User: The target is a HicA family toxin from an addiction module of unclassified Caldilineaceae, and the binder is a 73-residue minibinder.

Target: MPRLTPMKPREVLKILKDNGFERIRQSGSHVILKGEIKDESNNIIVRVVVVPEHGEIPVGTLNDIVNRSGLGRKAFTR

Starting design: MKRFFFRVGDEEMEAILRKGKLRVYPKGKNTPIIEVDMSGVDPEDLAREIVKEALEKYYPGEEAEFLRVEEEQ

Co-folded model of the target and the binder:
């Protein structure tokens, strides 16, 4: 099974952007991104992800990002 | 637990923030029309902005107006 490894913020932000997330706010050294999906009942599901823009993103934080993004682990493994 | 109250067109909305999940309900309904995973996001004003924007997409052509916030517990 591929395992998450630490990633640079630029790599994580690109994956999120390529998968329909957009930056909505910068809060200090953190970037906040939002993705939206409408379900079949026209309800809106919003996913908000916070990405640190300094240093390398540790596996624990990356796992939180994966879970909140709803993209699955494979989107973040290389 | 925080409750955010909005008006959009003729509808009143309650957004309930609990354990990092934000769910928006039309007044008197128990099925949400907007769900937001806010885990790890801190500022109250961001929650209000996200709900406002989502409500305006759900009700195109209407402006969502924040009314008040109530905090419980």
């Amino acid at each position: 099974m591929p395992r998450l490894t630490p990633m640079k913020p630029r790599e994580v932000l690109k994956i999120l952007k390529d998968n329909g997330f957009e930056r909505i706010r910068q809060s200090g050294s953190h970037v906040i991104l939002k993705g939206e999906i409408k379900d079949e009942s026209n309800n809106i599901i919003v996913r908000v992800v916070v990405v640190p823009e300094h240093g390398e993103i540790p596996v624990g934080t990356l796992n939180d990002i994966v879970n909140r993004s709803g993209l699955g682990r494979k989107a973040f493994t290389r | 637990m925080k409750r955010f109250f909005f008006r959009v067109g003729d509808e009143e909305m309650e957004a309930i923030l609990r354990k990092g999940k934000l769910r928006v309900y039309p007044k008197g309904k128990n099925t949400p029309i907007i769900e937001v995973d806010m885990s790890g996001v801190d500022p109250e004003d961001l929650a209000r902005e996200i709900v406002k924007e989502a409500l305006e997409k759900y009700y195109p052509g209407e402006e969502a107006e924040f009314l008040r916030v109530e905090e419980e517990q």

How does this design sit on the target?

Advisor: It has no reliably predicted placement. All structures and binding outcomes here are computed, not measured. This design serves as our first template, meaning the best design so far, on which each mutant is built.

User: Would you expect M38H/G40K to destabilise the complex?

Advisor: Yes, it is likely destabilised. In a binder loop, histidine replaces a hydrophobic methionine and lysine replaces a flexible glycine. Neither design docks convincingly, so contacts cannot explain the result.

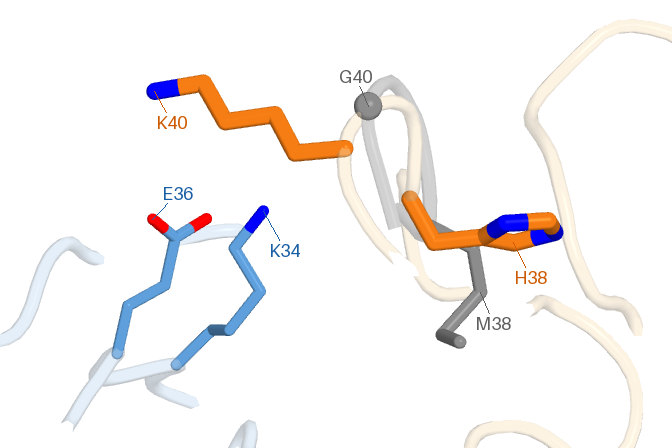
M38H/G40K near target K34 and E36, with the old binder laid onto the new pose, old side chains gray, new ones orange and target residues blue. The close-ups each come from a single predicted structure, whose polar contacts are dashed; a bond that most other predictions lack is treated as absent in the text.

User: If we swap in R7K/P43D, does the binder hold on any differently?

Advisor: Yes, it is predicted to hold on far better, and this becomes the template. The binder now has a defined placement, with its loop residue D43 forming a salt bridge to target R25. Binder K7, in the first strand, makes no consistent contact. The new charge pair is the plausible cause, though neither change is tested alone.

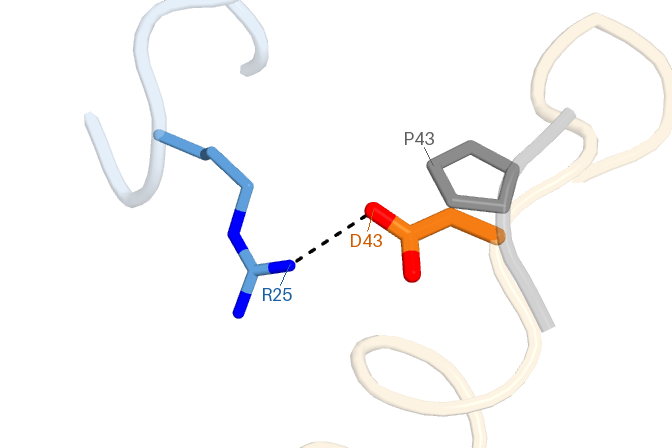
P43D with target R25.

User: Suppose Y58D were present. Would this be a poorer binder?

Advisor: Yes, a far poorer one, by prediction. Y58 in the binder's helix rests against target I44, which aspartate hardly reaches. A small, charged group is probably a poor substitute for a ring covering a hydrophobic side chain.

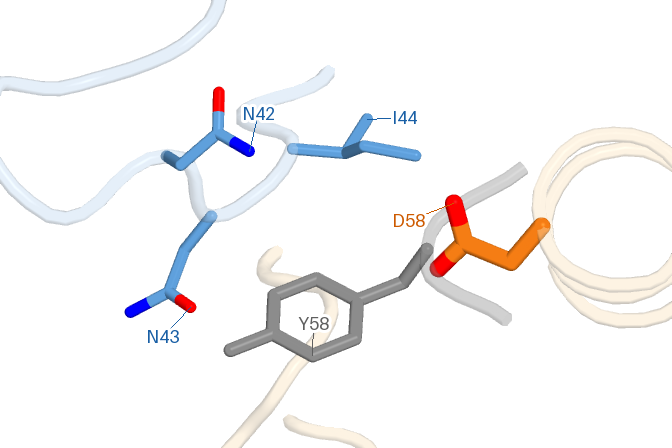
Y58D with target N42, N43 and I44.

User: Does V36L/I50W enhance binding?

Advisor: No, it greatly reduces predicted binding. V36 in the binder's fourth strand and I50 in its helix both lean on target V46, and I50 also meets target K34. With both enlarged, the binder has no dependable placement. Crowding around target V46 is a reasonable inference, but either change could be responsible.

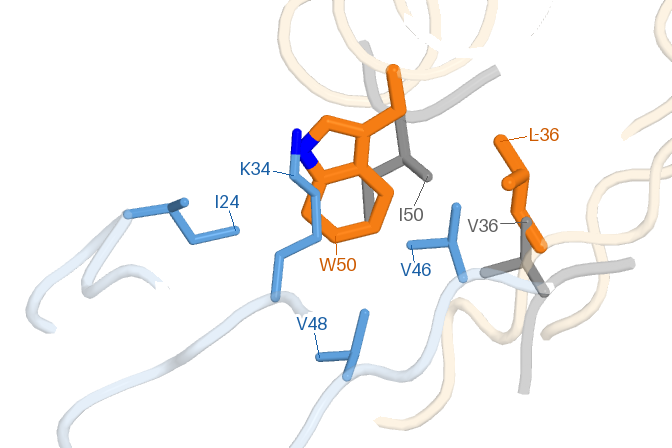
V36L/I50W with target I24, K34, V46 and V48.

User: Is E35T/E53D predicted to strengthen or weaken binding?

Advisor: It is predicted to strengthen it, and both changes join the template. Binder T35 keeps the fourth strand's backbone hydrogen bonds to target I44 and V46. In the helix, D53 keeps the salt bridge to target K34 and stays near target E36, but is no longer close to target E22. Binder I50 loses its contact with K34. Less repulsion between acids may help, as may threonine's preference for strands.

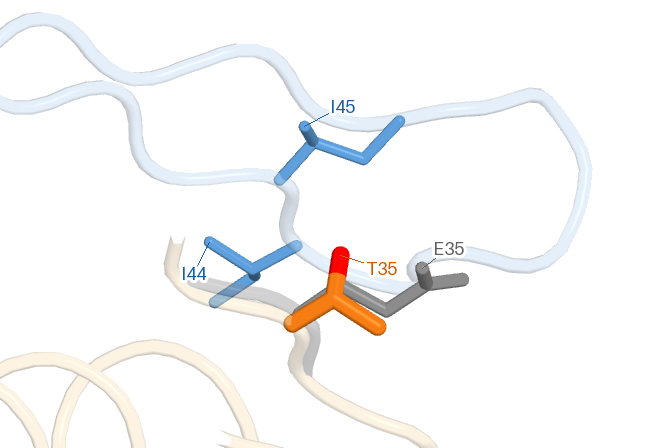
E35T with target I44 and I45.

User: If I34M were the only difference from the template, would binding remain the same?

Advisor: No, it is expected to fall sharply. Binder I34, in the fourth strand, only grazes target I44, whereas methionine settles against it. Binder I50 regains target K34, but packing is lost between binder M38 and target V48, and between binder K57 and target E36. Possibly the branched isoleucine supports the strand better than flexible methionine does.

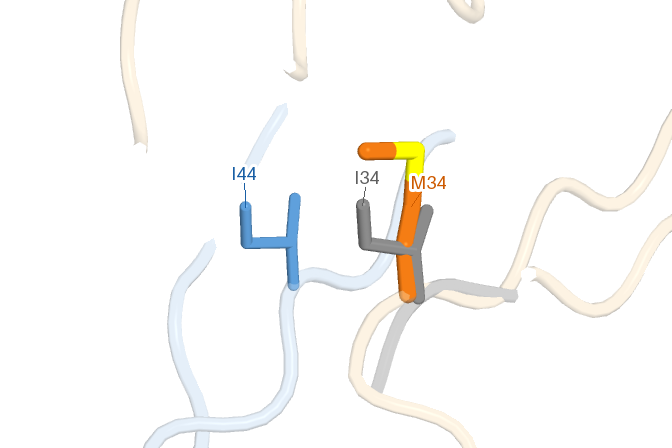
I34M with target I44.

User: Would you expect S39A/A54I to destabilise the complex?

Advisor: Yes, it is likely much less stable. Binder loop residue 39 trades a backbone hydrogen bond to target R68 for packing against target V48 and R68. In the helix, A54 scarcely meets target I44, while isoleucine presses on both I44 and V46. Other contacts shift too: binder Y58 gains a hydrogen bond to target E36, and binder M38 leaves V48. The extra bulk may disturb the helix's seating, although the two changes are not separated.

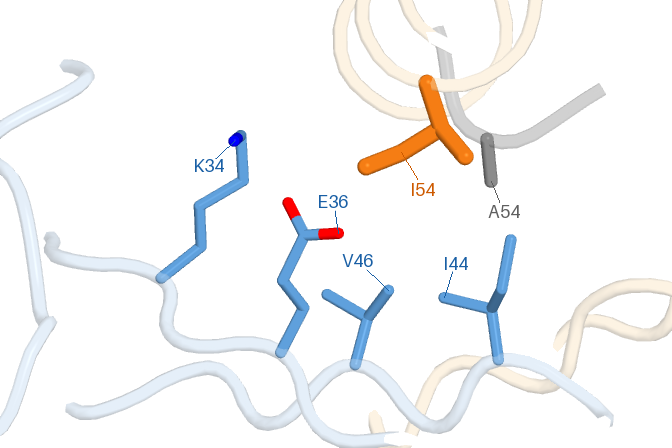
A54I with target K34, E36, I44 and V46.

User: With K57M swapped in, does the binder's hold change?

Advisor: Yes, its predicted hold weakens. K57 in the binder's helix lies against target E36 and forms a salt bridge with it, despite the like charge of target K34 nearby. Methionine contacts target E36, K38 and I44 and adds a backbone hydrogen bond to K38, while contacts around target R68 rearrange. These gains apparently do not repay the lost charge pair.

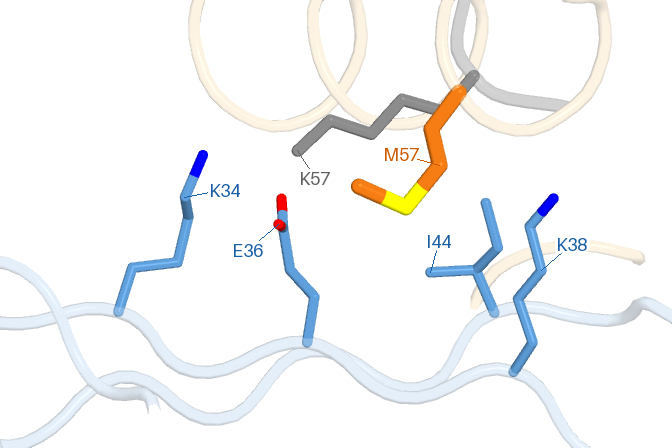
K57M with target K34, E36, K38 and I44.

User: Suppose the binder carried T35D/S39G. Would it bind more poorly?

Advisor: Yes, modelled binding is far poorer. Binder T35 pairs its backbone with target I44 and V46; aspartate loses those bonds and merely brushes target I45 and V46. In the loop, glycine gives up the hydrogen bond to target R68. Aspartate generally suits strands badly, which may explain the broken pairing, but this mutant alone cannot assign the blame.

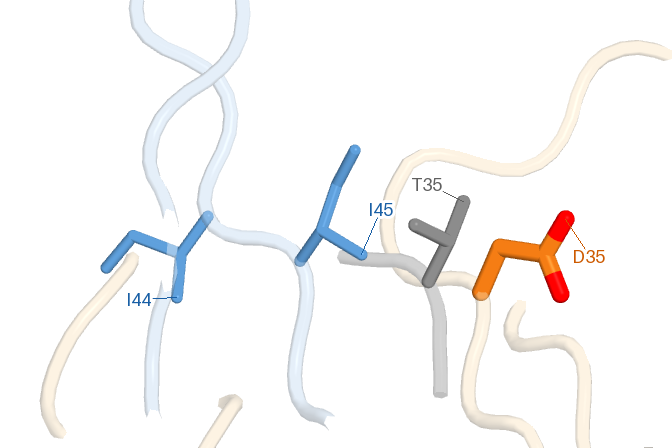
T35D with target I44 and I45.

User: Does P32I/I50R enhance binding?

Advisor: No, computed binding drops steeply, and no trustworthy arrangement remains. In the template, binder loop residue P32 only skims target N43, while helix residue I50 sits against target I24. Placing a long, charged arginine at that hydrophobic contact may be costly, as may losing proline's rigidity.

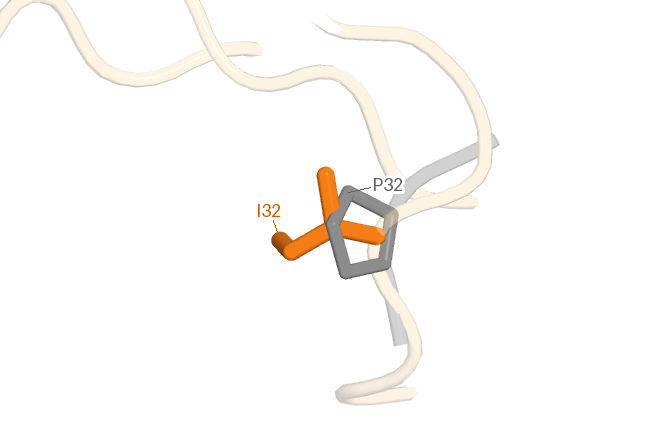
P32I, with the mutant laid onto the template's pose and no target residue close enough to draw.

User: Should L46W/Y58H strengthen or weaken binding?

Advisor: It is predicted to weaken it greatly. Both changes lie in the binder's helix, where L46 nestles against target I24, R25 and I32, and Y58 covers target N42, N43 and I44. The mutant has no clear docking position. Tryptophan may be too large for the first patch, or histidine too small and polar for the second.

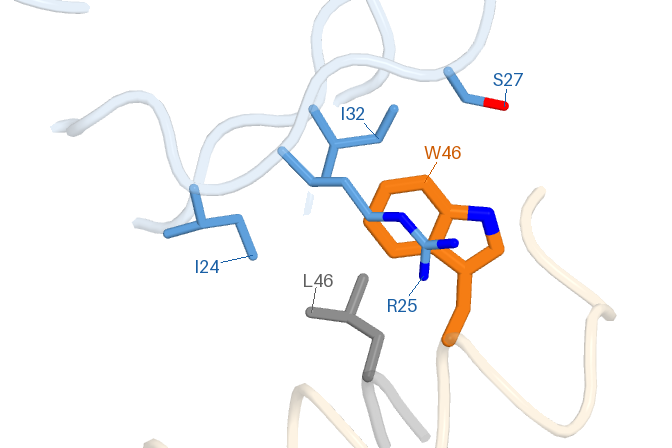
L46W with target I24, R25, S27 and I32.

User: If only I34V/D37Q differed from the template, would binding stay the same?

Advisor: No, a large decrease is predicted. Both changes are in the binder's fourth strand. Q37 retains the backbone bonds to target V46 and V48 and adds a hydrogen bond to target R47. V34 exchanges a faint contact with target I44 for a backbone hydrogen bond to target N43. Binder M38 leaves V48, but the contacts do not readily explain so large a drop.

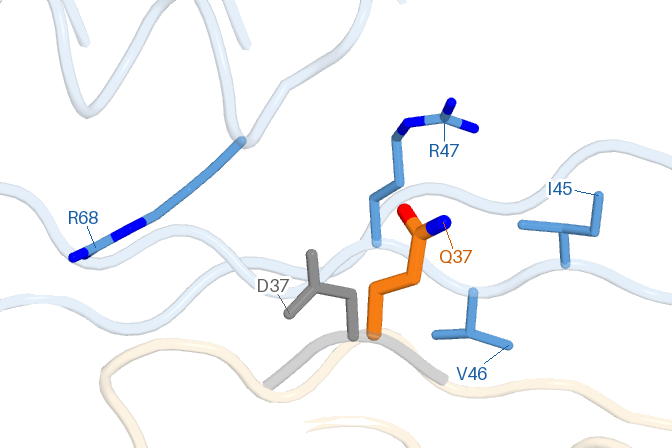
D37Q with target I45, V46, R47 and R68.

User: Would you expect I34Q/D37N to destabilise the complex?

Advisor: Yes, it is likely destabilised severely. Binder D37 pairs with target V46 and V48 in the template, but the mutant cannot be placed with confidence. It removes both a hydrophobic side chain and a negative charge from the strand. Since I34M alone is also unfavorable, the loss cannot simply be pinned on position 37.

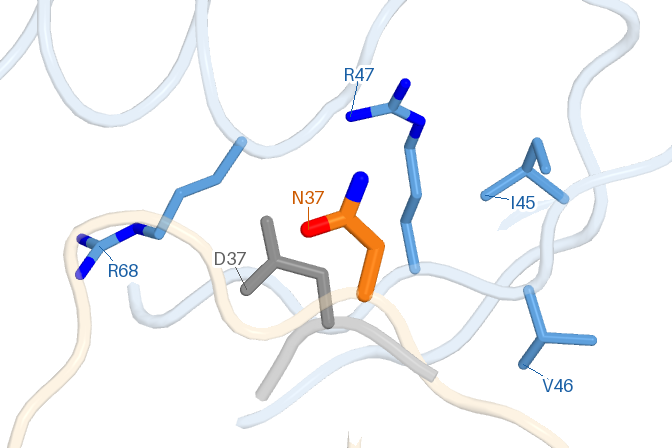
D37N with target I45, V46, R47 and R68.

User: If we swap in T35Q, does the binder hold on differently?

Advisor: Not really; the predicted hold is about the same, and the template keeps T35. Glutamine makes the same backbone bonds to target I44 and V46. This suggests that the side chain can vary as long as the strand pairing survives.

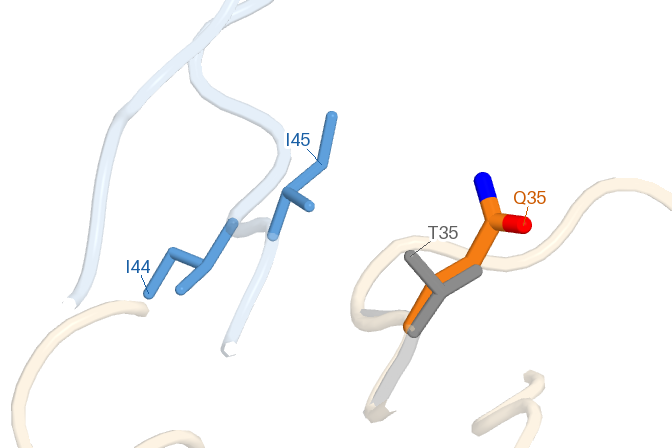
T35Q with target I44 and I45.

User: Suppose S39G were present alone. Would this be a poorer binder?

Advisor: No, it is predicted to be a better one, and it becomes the template. The binder loop loses its backbone hydrogen bond to target R68, and glycine only lightly meets target V48, V50 and R68. However, binder D37 gains a salt bridge to R68, and binder I50 regains target K34. Glycine's small size or flexibility may allow that charge pair to form.

This points to T35D as the trouble in T35D/S39G. Binder M38 also leaves V48 here, so that loss is a weak explanation for the earlier declines.

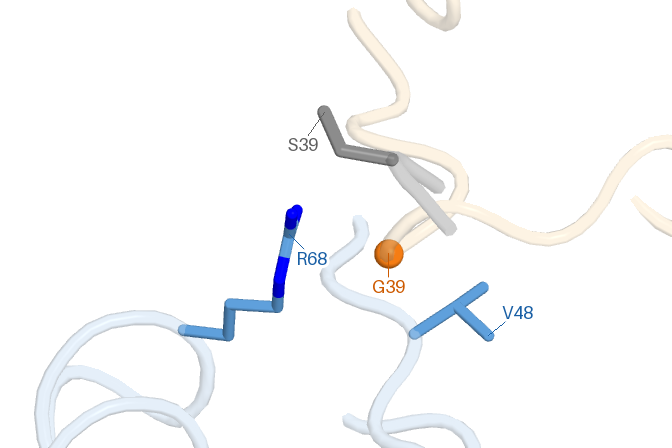
S39G with target V48 and R68.

User: Does E49A/A54V enhance binding?

Advisor: No, it greatly reduces predicted binding. In the binder's helix, A49 loses glutamate's salt bridge to target R25, while V54 presses on target I44, which alanine hardly reached. Binder V41 parts from target I32, and binder I50 from target V46. The lost charge, the added bulk or both could be responsible.

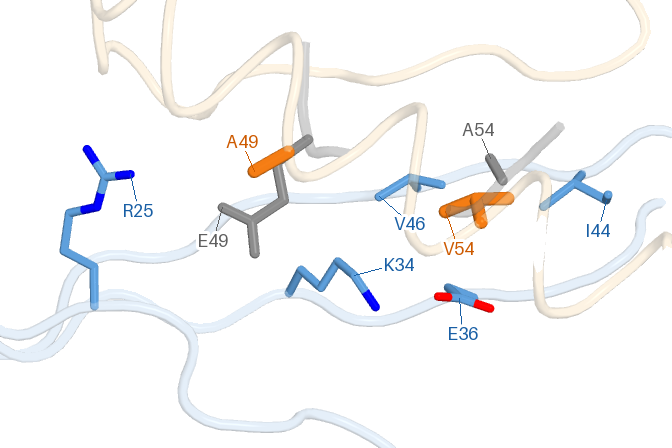
E49A/A54V with target R25, K34, E36, I44 and V46.

User: Which design comes out best overall?

Advisor: The one carrying R7K/E35T/S39G/P43D/E53D. It has a confidently modelled interface and is predicted to bind far better than the starting design.

Final design: MKRFFFKVGDEEMEAILRKGKLRVYPKGKNTPIITVDMGGVDDEDLAREIVKDALEKYYPGEEAEFLRVEEEQ

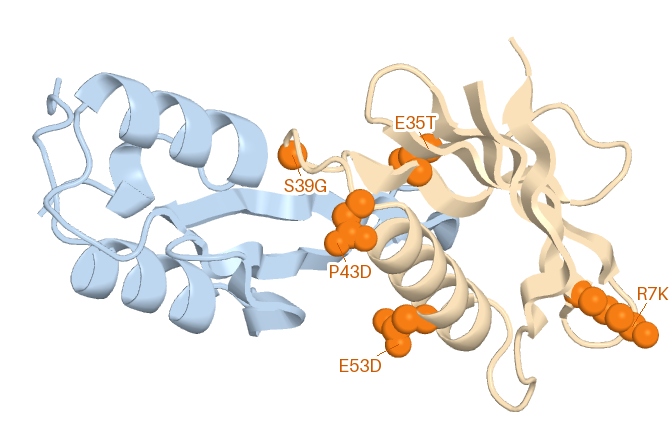
The whole final complex, with the target pale blue, the binder pale orange and side chains that differ from the start as orange spheres.

User: What does this target want from a binder?

Advisor: The predictions favor a binder strand paired with the target's own, with binder I33, T35 and D37 bonding to the backbone along target I44, V46 and V48. Binder position 35 accepts threonine or glutamine, position 34 does best with isoleucine, and glycine suits loop position 39.

They also favor closely fitted hydrophobic contacts: binder V36 and I50 on target V46, binder V41 on target I32, binder L46 on target I24, and the ring of binder Y58 on target I44. Complementary charges surround these. Binder D43 and E49 pair with target R25, binder D53 with target K34, binder D37 with target R68, and binder K57 with target E36.

In the binder, the predictions argue against aspartate at 35 or 58 and methionine at 34 or 57. Larger side chains at 36, 46, 50 and 54, and removal of the acids at 37 and 49, also look unfavorable, though that evidence comes only from paired changes. Extra contacts alone do not ensure better predicted binding.